The target is a bacterial PemK/MazF family toxin from a type II toxin-antitoxin system.

Target sequence: MTTAAMRRGDVWLARLDKIRPLVVLTRDPLASILNAVIAAPITSTVRNLSTEVAVGPDDGVRVRSVANLDNVQLVARSRLVRRVGRVKPTTMRAICEALATAVDCG

Starting minibinder sequence: SRAELAPDLLEFLFRKFPGMKMPAAVRALNRYLRGEISHEEMLRIMKKQGVSEKTLKEIAKMNLEEFKKLMEEFERELKAAS

The two are predicted to dock like this:
């Protein structure tokens, strides 16, 4: 269990199939409280889908990458290793729009 | 806006149905709620997407009214957290 505060929009490294960056989507203050959070994986493999959101150095991600909102999953806090960044507000808004597309909620 | 609630809806549904685990399953539920696909087609899509058999059985037992009550519960949780 991490002792660092965790917030929506944080980018954390996580132990999944390998160590991968995720962007935390669980809203505050629940992100700092719950035993698990929802998060989108970040990958440098770009497929140019409407459910992919560009992330880069301004978001704390060294290599230009995408957050994949088709692959949002529930991730136990114990798998989250270290915070490496935080997405910009504009990036977070794009993430919410891409997720809305992925779940077709409008 | 509805887009701003998408993560919260996904969080709520993933917690209510631990075997649901993917946005595509939530997408199928939303299409069913809007009348775009049948209950049977929703279940077929969810199964194809890998929703667990336990969760599929739970969802198969629920009718439209029960889903509406679930969505009311979601709304109450959002209000309580505000």
């Amino acid at each position: 269990m991490t002792t660092a505060a965790m917030r929506r929009g944080d980018v954390w490294l996580a132990r999944l199939d390998k160590i991968r960056p995720l962007v935390v989507l669980t809203r505050d203050p629940l992100a700092s409280i719950l035993n698990a959070v929802i998060a989108a994986p970040i990958t440098s493999t770009v497929r140019n889908l409407s459910t992919e959101v560009a992330v880069g150095p301004d978001d704390g991600v060294r290599v230009r990458s995408v957050a994949n909102l088709d692959n949002v999953q529930l991730v136990a806090r114990s798998r989250l290793v270290r915070r490496v960044g935080r997405v910009k507000p504009t990036t977070m808004r794009a993430i919410c729009e891409a997720l809305a597309t992925a779940v077709d909620c409008g | 806006s509805r887009a701003e609630l998408a993560p919260d809806l996904l969080e709520f549904l993933f917690r209510k149905f631990p075997g649901m685990k993917m946005p595509a399953a939530v997408r199928a539920l939303n299409r069913y709620l809007r009348g775009e696909i049948s209950h049977e087609e929703m279940l077929r899509i969810m199964k194809k997407q890998g929703v667990s058999e336990k969760t599929l059985k739970e969802i198969a037992k629920m009718n439209l009214e029960e889903f509406k009550k679930l969505m009311e519960e979601f709304e109450r949780e959002l209000k309580a957290a505000s």

All structures and outcomes here are computational predictions, and none has been tested by experiment.

## Variant 1: Pro7Val

Pro7Val, in the binder's first helix, lowers predicted affinity sharply. The proline rests against target Cys96 and Leu99; valine keeps Leu99 but trades Cys96 for Leu25 and Ile38. Nearby, binder Asp8 loses its salt bridge to target Arg8, and binder Leu10 leaves target Val72. The compact proline ring may help seat this helix. The starting design remains the current lead.

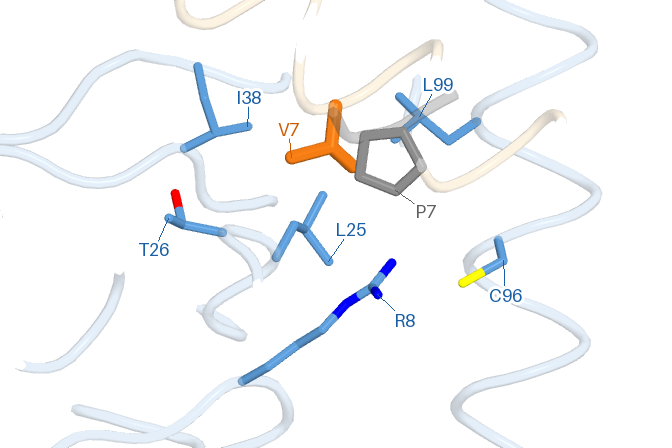
Pro7Val, with the old side chain in gray, the new one in orange and target residues, including Leu25, Ile38, Cys96 and Leu99, in blue. Here and below, any dashes link polar atoms that lie close in one sampled model; some don't hold up in repeat predictions, and the text doesn't count them.

## Variant 2: Ala81Lys

With Ala81Lys in its fifth helix, the design is predicted to bind worse. Alanine only grazes target Arg27, whereas lysine lies against target Arg27 and Leu30, bringing two positive charges together. Repulsion is a likely cost, and binder Glu11 also loses its hydrogen bond to target Thr26. The mutation is dropped.

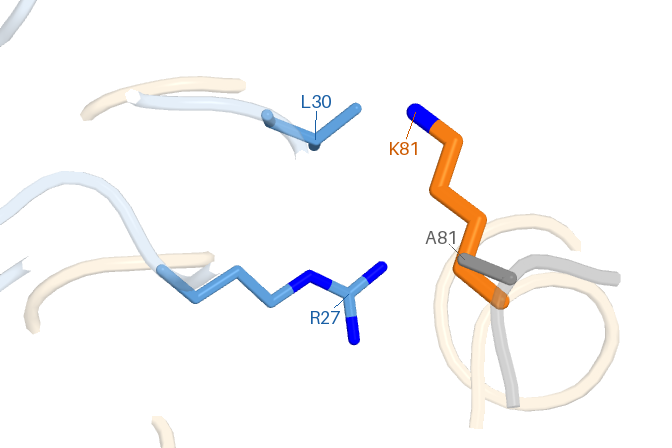
Ala81Lys beside target Arg27 and Leu30.

## Variant 3: Gln49Lys

Gln49Lys, in the binder's third helix, gives higher predicted affinity. Neither glutamine nor lysine makes a lasting contact with the target, so the contacts do not explain the gain. This variant becomes the current lead.

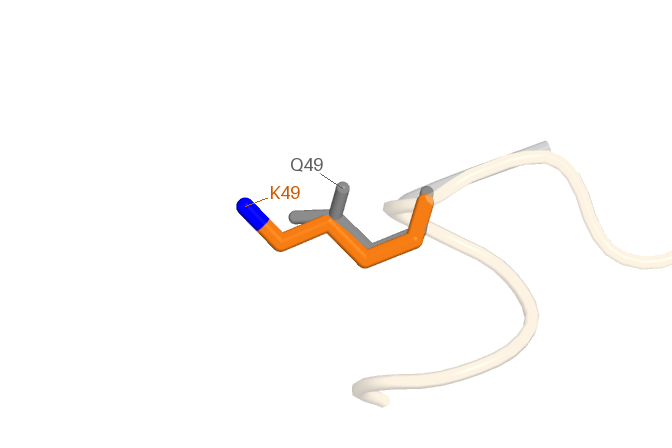
Gln49Lys, with no target residue near enough to be shown.

## Variant 4: Arg15Trp

Predicted affinity falls steeply with Arg15Trp in the first helix. The arginine touches target Leu34 and donates a hydrogen bond to the backbone of target Ala36. Tryptophan lies against target Ala36 and Leu74 without that bond, and binder Pro23 loses touch with target Val72. Nonpolar contact seems a poor substitute for the hydrogen bond, and arginine stays.

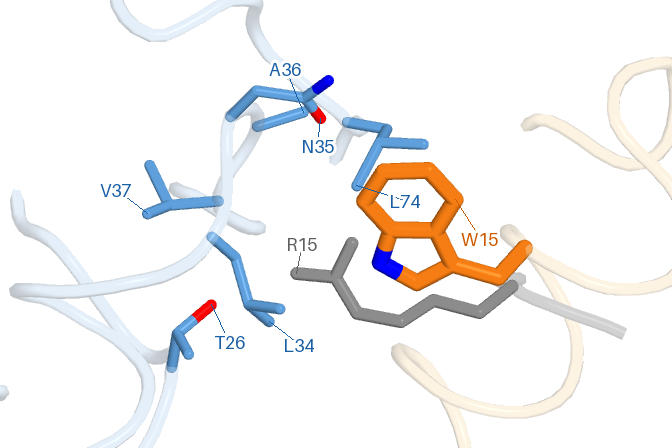
Arg15Trp near target Leu34, Ala36 and Leu74.

## Variant 5: Arg15Tyr

The Arg15Tyr variant is predicted to bind far worse than the current lead. Tyrosine gives up both the contact with target Leu34 and the bond to the Ala36 backbone, and finds no stable replacement. Its hydroxyl can donate a hydrogen bond, but the rigid ring probably cannot place it where arginine reaches. The lead is unchanged.

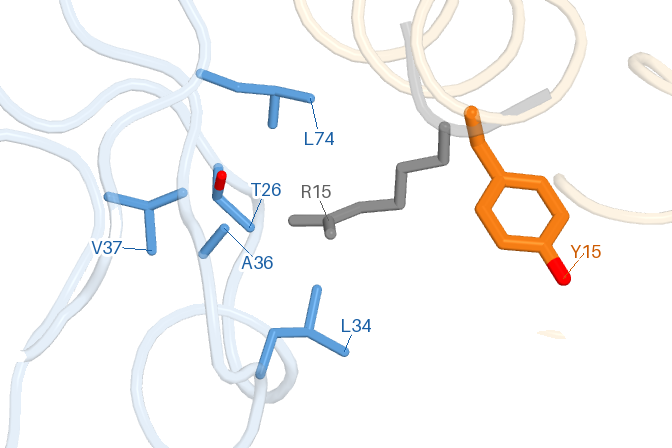
Arg15Tyr with target Thr26, Leu34 and Ala36.

## Variant 6: Arg27Ile

Arg27Ile, in the binder's second helix, makes predicted affinity much lower. The arginine runs along target Ala102, Val103 and Asp104, while isoleucine reaches only the first two. Binder Leu10 also loses target Ile38. A long, positive side chain plausibly suits this stretch, covering its nonpolar residues and approaching the acidic one. Arginine is retained.

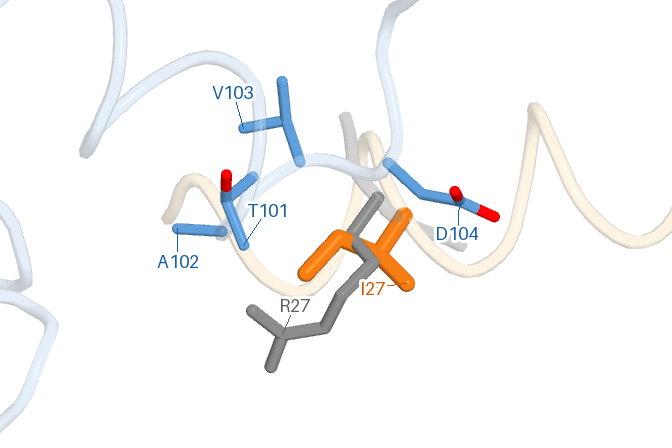
Binder Arg27Ile alongside target Ala102, Val103 and Asp104.

## Variant 7: Asn30Gly

A large fall in predicted affinity follows Asn30Gly, also in the second helix. Asparagine hydrogen-bonds to the backbone of target Val103, and glycine has no side chain to do so. Glycine may also loosen the helix. A new contact between binder Phe14 and target Val72 evidently does not compensate, and the mutation is discarded.

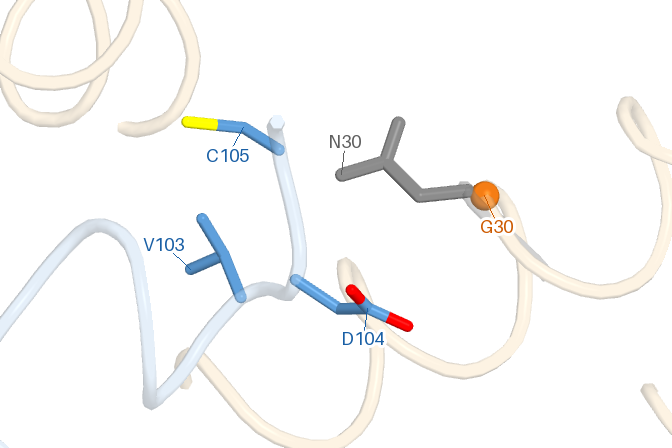
Asn30Gly facing target Val103, Asp104 and Cys105.

## Variant 8: Glu77Ser

Glu77Ser, in the fifth helix, leaves predicted affinity essentially unchanged. Glutamate and serine each only brush target Arg27, which suggests that the negative charge here contributes little. The current lead keeps Glu77.

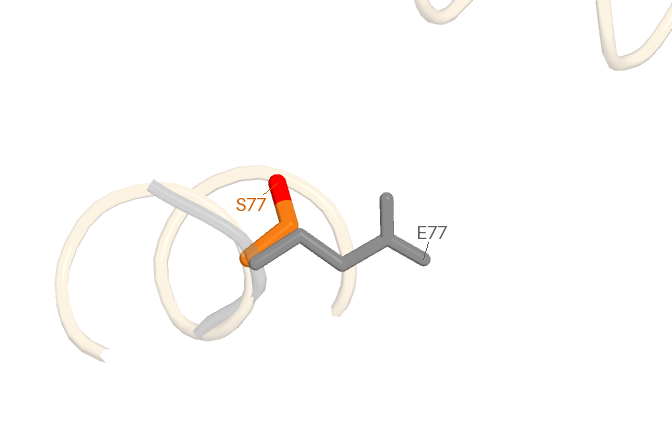
Glu77Ser, with no target residue close enough to appear.

## Variant 9: Glu11Asp

Predicted affinity rises with Glu11Asp in the first helix. Aspartate is one methylene shorter but preserves the charge, the hydrogen bond to target Thr26 and the packing against target Thr26 and Ile38. Binder Arg15 now also bonds to Thr26, so the shorter acid may leave room for a fuller polar network. The current lead now carries Glu11Asp + Gln49Lys.

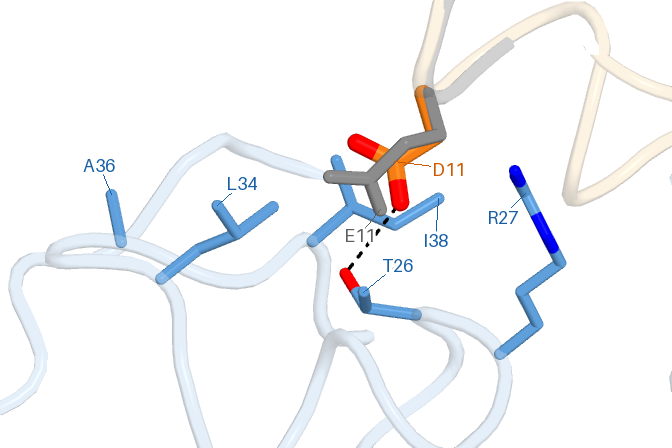
Glu11Asp next to target Thr26 and Ile38.

## Variant 10: Asp11Tyr

With Asp11Tyr, the design is predicted to bind much worse. Tyrosine leaves target Thr26 and Ile38 for Leu34 and Leu74, giving up the hydrogen bond. Other first-helix contacts go too: binder Ala6, Pro7 and Asp8 lose target Ala100, Cys96 and Arg8, respectively. The ring appears too bulky for the site that aspartate occupies, and Asp11 stays.

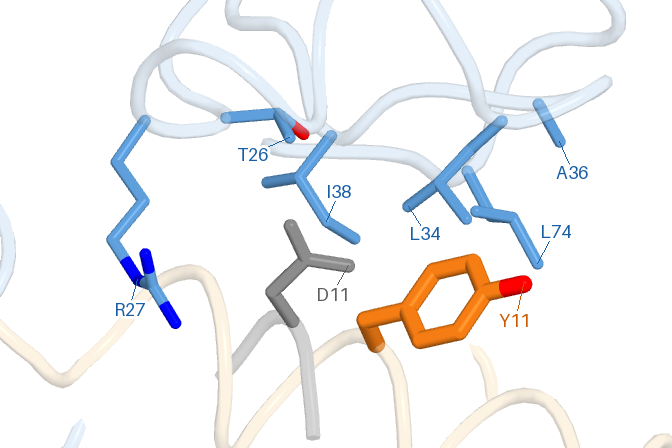
Asp11Tyr among target Thr26, Leu34, Ile38 and Leu74.

## Variant 11: Arg15Lys

For Arg15Lys, predicted affinity is lower. Lysine keeps the positive charge and the bond to the target Ala36 backbone, but loses the bond to target Thr26 and touches Leu74 instead of Leu34. Arginine's broad guanidinium group seems better able to bridge both partners than a single amine. The lead keeps arginine.

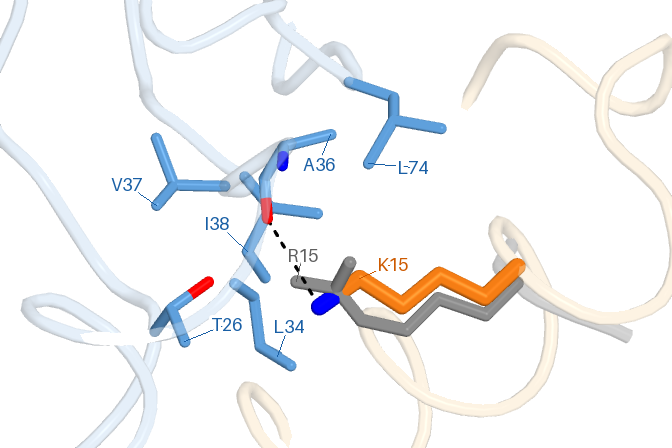
Arg15Lys near target Thr26, Leu34, Ala36 and Leu74.

## Variant 12: Pro7Glu

Predicted affinity is far lower with Pro7Glu. Proline sits against target Cys96 and Leu99, but the glutamate variant yields no reliable bound structure, so its contacts cannot be read. One possible cost is placing a charge against a largely nonpolar patch. Proline is kept.

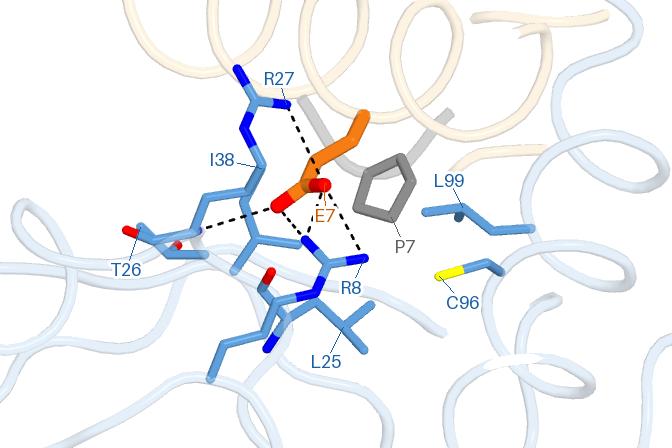
Pro7Glu with target residues including Arg8, Cys96 and Leu99.

## Variant 13: Arg27Trp

Binder Arg27Trp causes predicted affinity to fall. In the current lead, this arginine touches target Val103 and Asp104 and hydrogen-bonds to the backbone of target Thr101. Tryptophan holds the packing but loses the bond, while binder Leu10 exchanges target Ile38 for Val103. Still reaching Asp104 may be why it costs less than isoleucine did on the earlier lead. It is not carried forward.

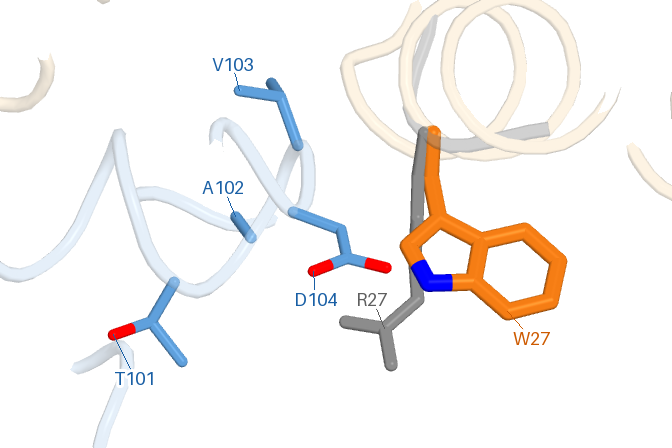
Binder Arg27Trp beside target Thr101, Val103 and Asp104.

## Variant 14: Arg34Tyr

The second-helix variant Arg34Tyr is predicted to bind worse. Arginine engages target Asp104 through both a salt bridge and a hydrogen bond to its backbone. Neutral tyrosine merely skims target Asp104, Cys105 and Gly106, so the lost polar pairing probably accounts for the decline. The lead stays as it is.

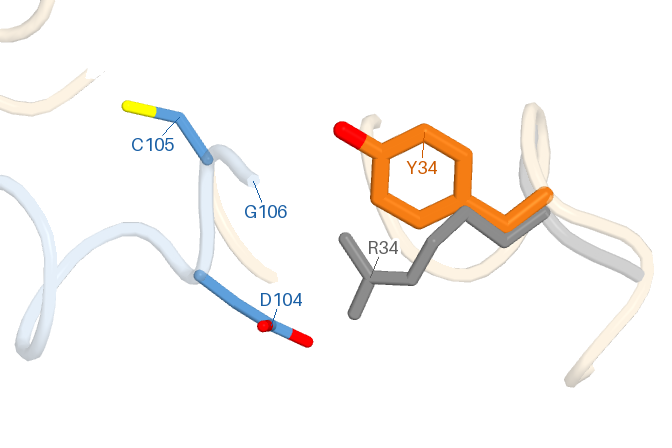
Arg34Tyr at target Asp104, Cys105 and Gly106.

## Variant 15: Arg15Tyr

Arg15Tyr, this time on the lead containing Asp11, lowers predicted affinity greatly. Arginine's bonds to target Thr26 and Ala36 and its contact with Leu34 disappear, and tyrosine again finds no firm hold. Binder Pro23 picks up target Ala102, apparently to little effect. Arginine is favored with either acid at binder position 11, and it remains.

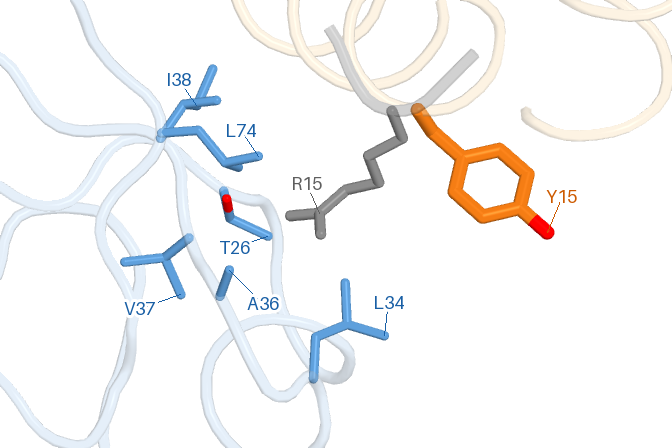
Arg15Tyr near target Thr26, Leu34, Ala36 and Ile38.

## Variant 16: Leu10Val

With Leu10Val in the first helix, the design is predicted to bind better. Leucine contacts target Ile38, Val72 and Leu99; valine keeps Ile38 and Leu99 and lets go of Val72. Binder Pro23 now reaches target Leu99 as well, hinting that the smaller side chain lets its neighbors settle around this hydrophobic patch. This variant becomes the current lead.

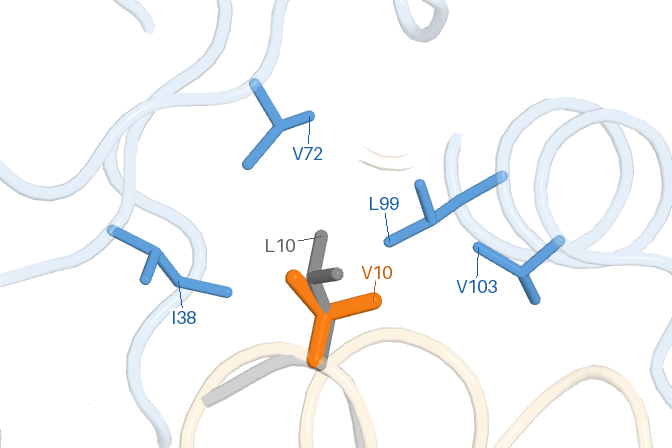
Leu10Val among target Ile38, Val72, Leu99 and Val103.

## Variant 17: Asp11Trp

Predicted affinity falls with Asp11Trp. Tryptophan spreads over target Leu34, Ala36, Val37, Ile38 and Leu74 but lacks aspartate's bond to target Thr26. Binder Arg15 loses target Thr26 and Leu34, and binder Phe14 loses target Ile38. As with tyrosine, aromatic packing seems not to repay the lost polar interactions. The mutation is dropped.

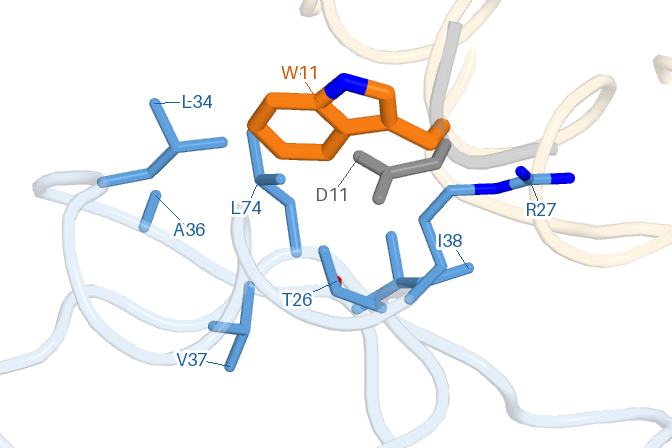
Asp11Trp with target Thr26, Leu34, Ala36, Val37, Ile38 and Leu74.

## Final design

The best design is Leu10Val + Glu11Asp + Gln49Lys. It is predicted to bind far better than the starting design, and its interface is modelled with confidence.

Final sequence: SRAELAPDLVDFLFRKFPGMKMPAAVRALNRYLRGEISHEEMLRIMKKKGVSEKTLKEIAKMNLEEFKKLMEEFERELKAAS

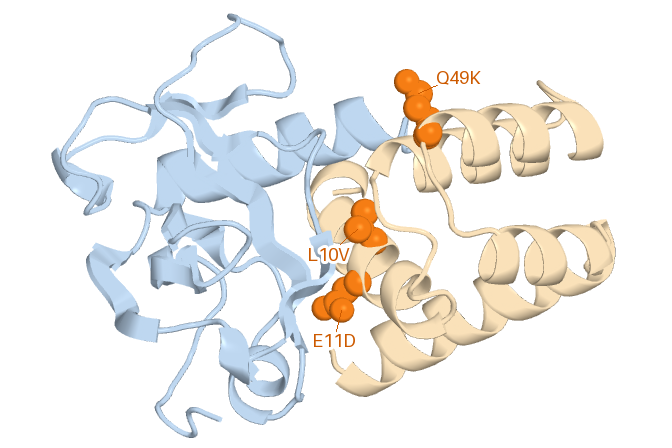
The final complex, with the target in pale blue, the binder in pale orange and the side chains of Val10, Asp11 and Lys49 as orange spheres.

## What this target wants from a binder

The binder's first two helices carry the modelled interface. Against the hydrophobic surface around target Ile38, Cys96 and Leu99, the predictions favor compact nonpolar side chains: proline at binder position 7, and valine over leucine at 10. Binder Phe14, Pro23 and Val26 add packing, and Asp8 pairs with target Arg8 and Arg27, though none of these is varied here.

Around target Thr26 and Ala36, the predictions favor a short acid at binder position 11 and arginine at 15. Along target Ala102 to Asp104, they favor binder Arg27, Asn30 and Arg34, which together supply reach, hydrogen bonds to the backbone and positive charge. Lysine is preferred to glutamine at binder position 49, without an evident contact to explain it.

The predictions disfavor aromatic replacements at binder positions 11, 15, 27 and 34, even where a ring adds packing. They also argue against valine or glutamate at 7, lysine at 15, isoleucine at 27, glycine at 30, and lysine at 81, where its charge meets target Arg27.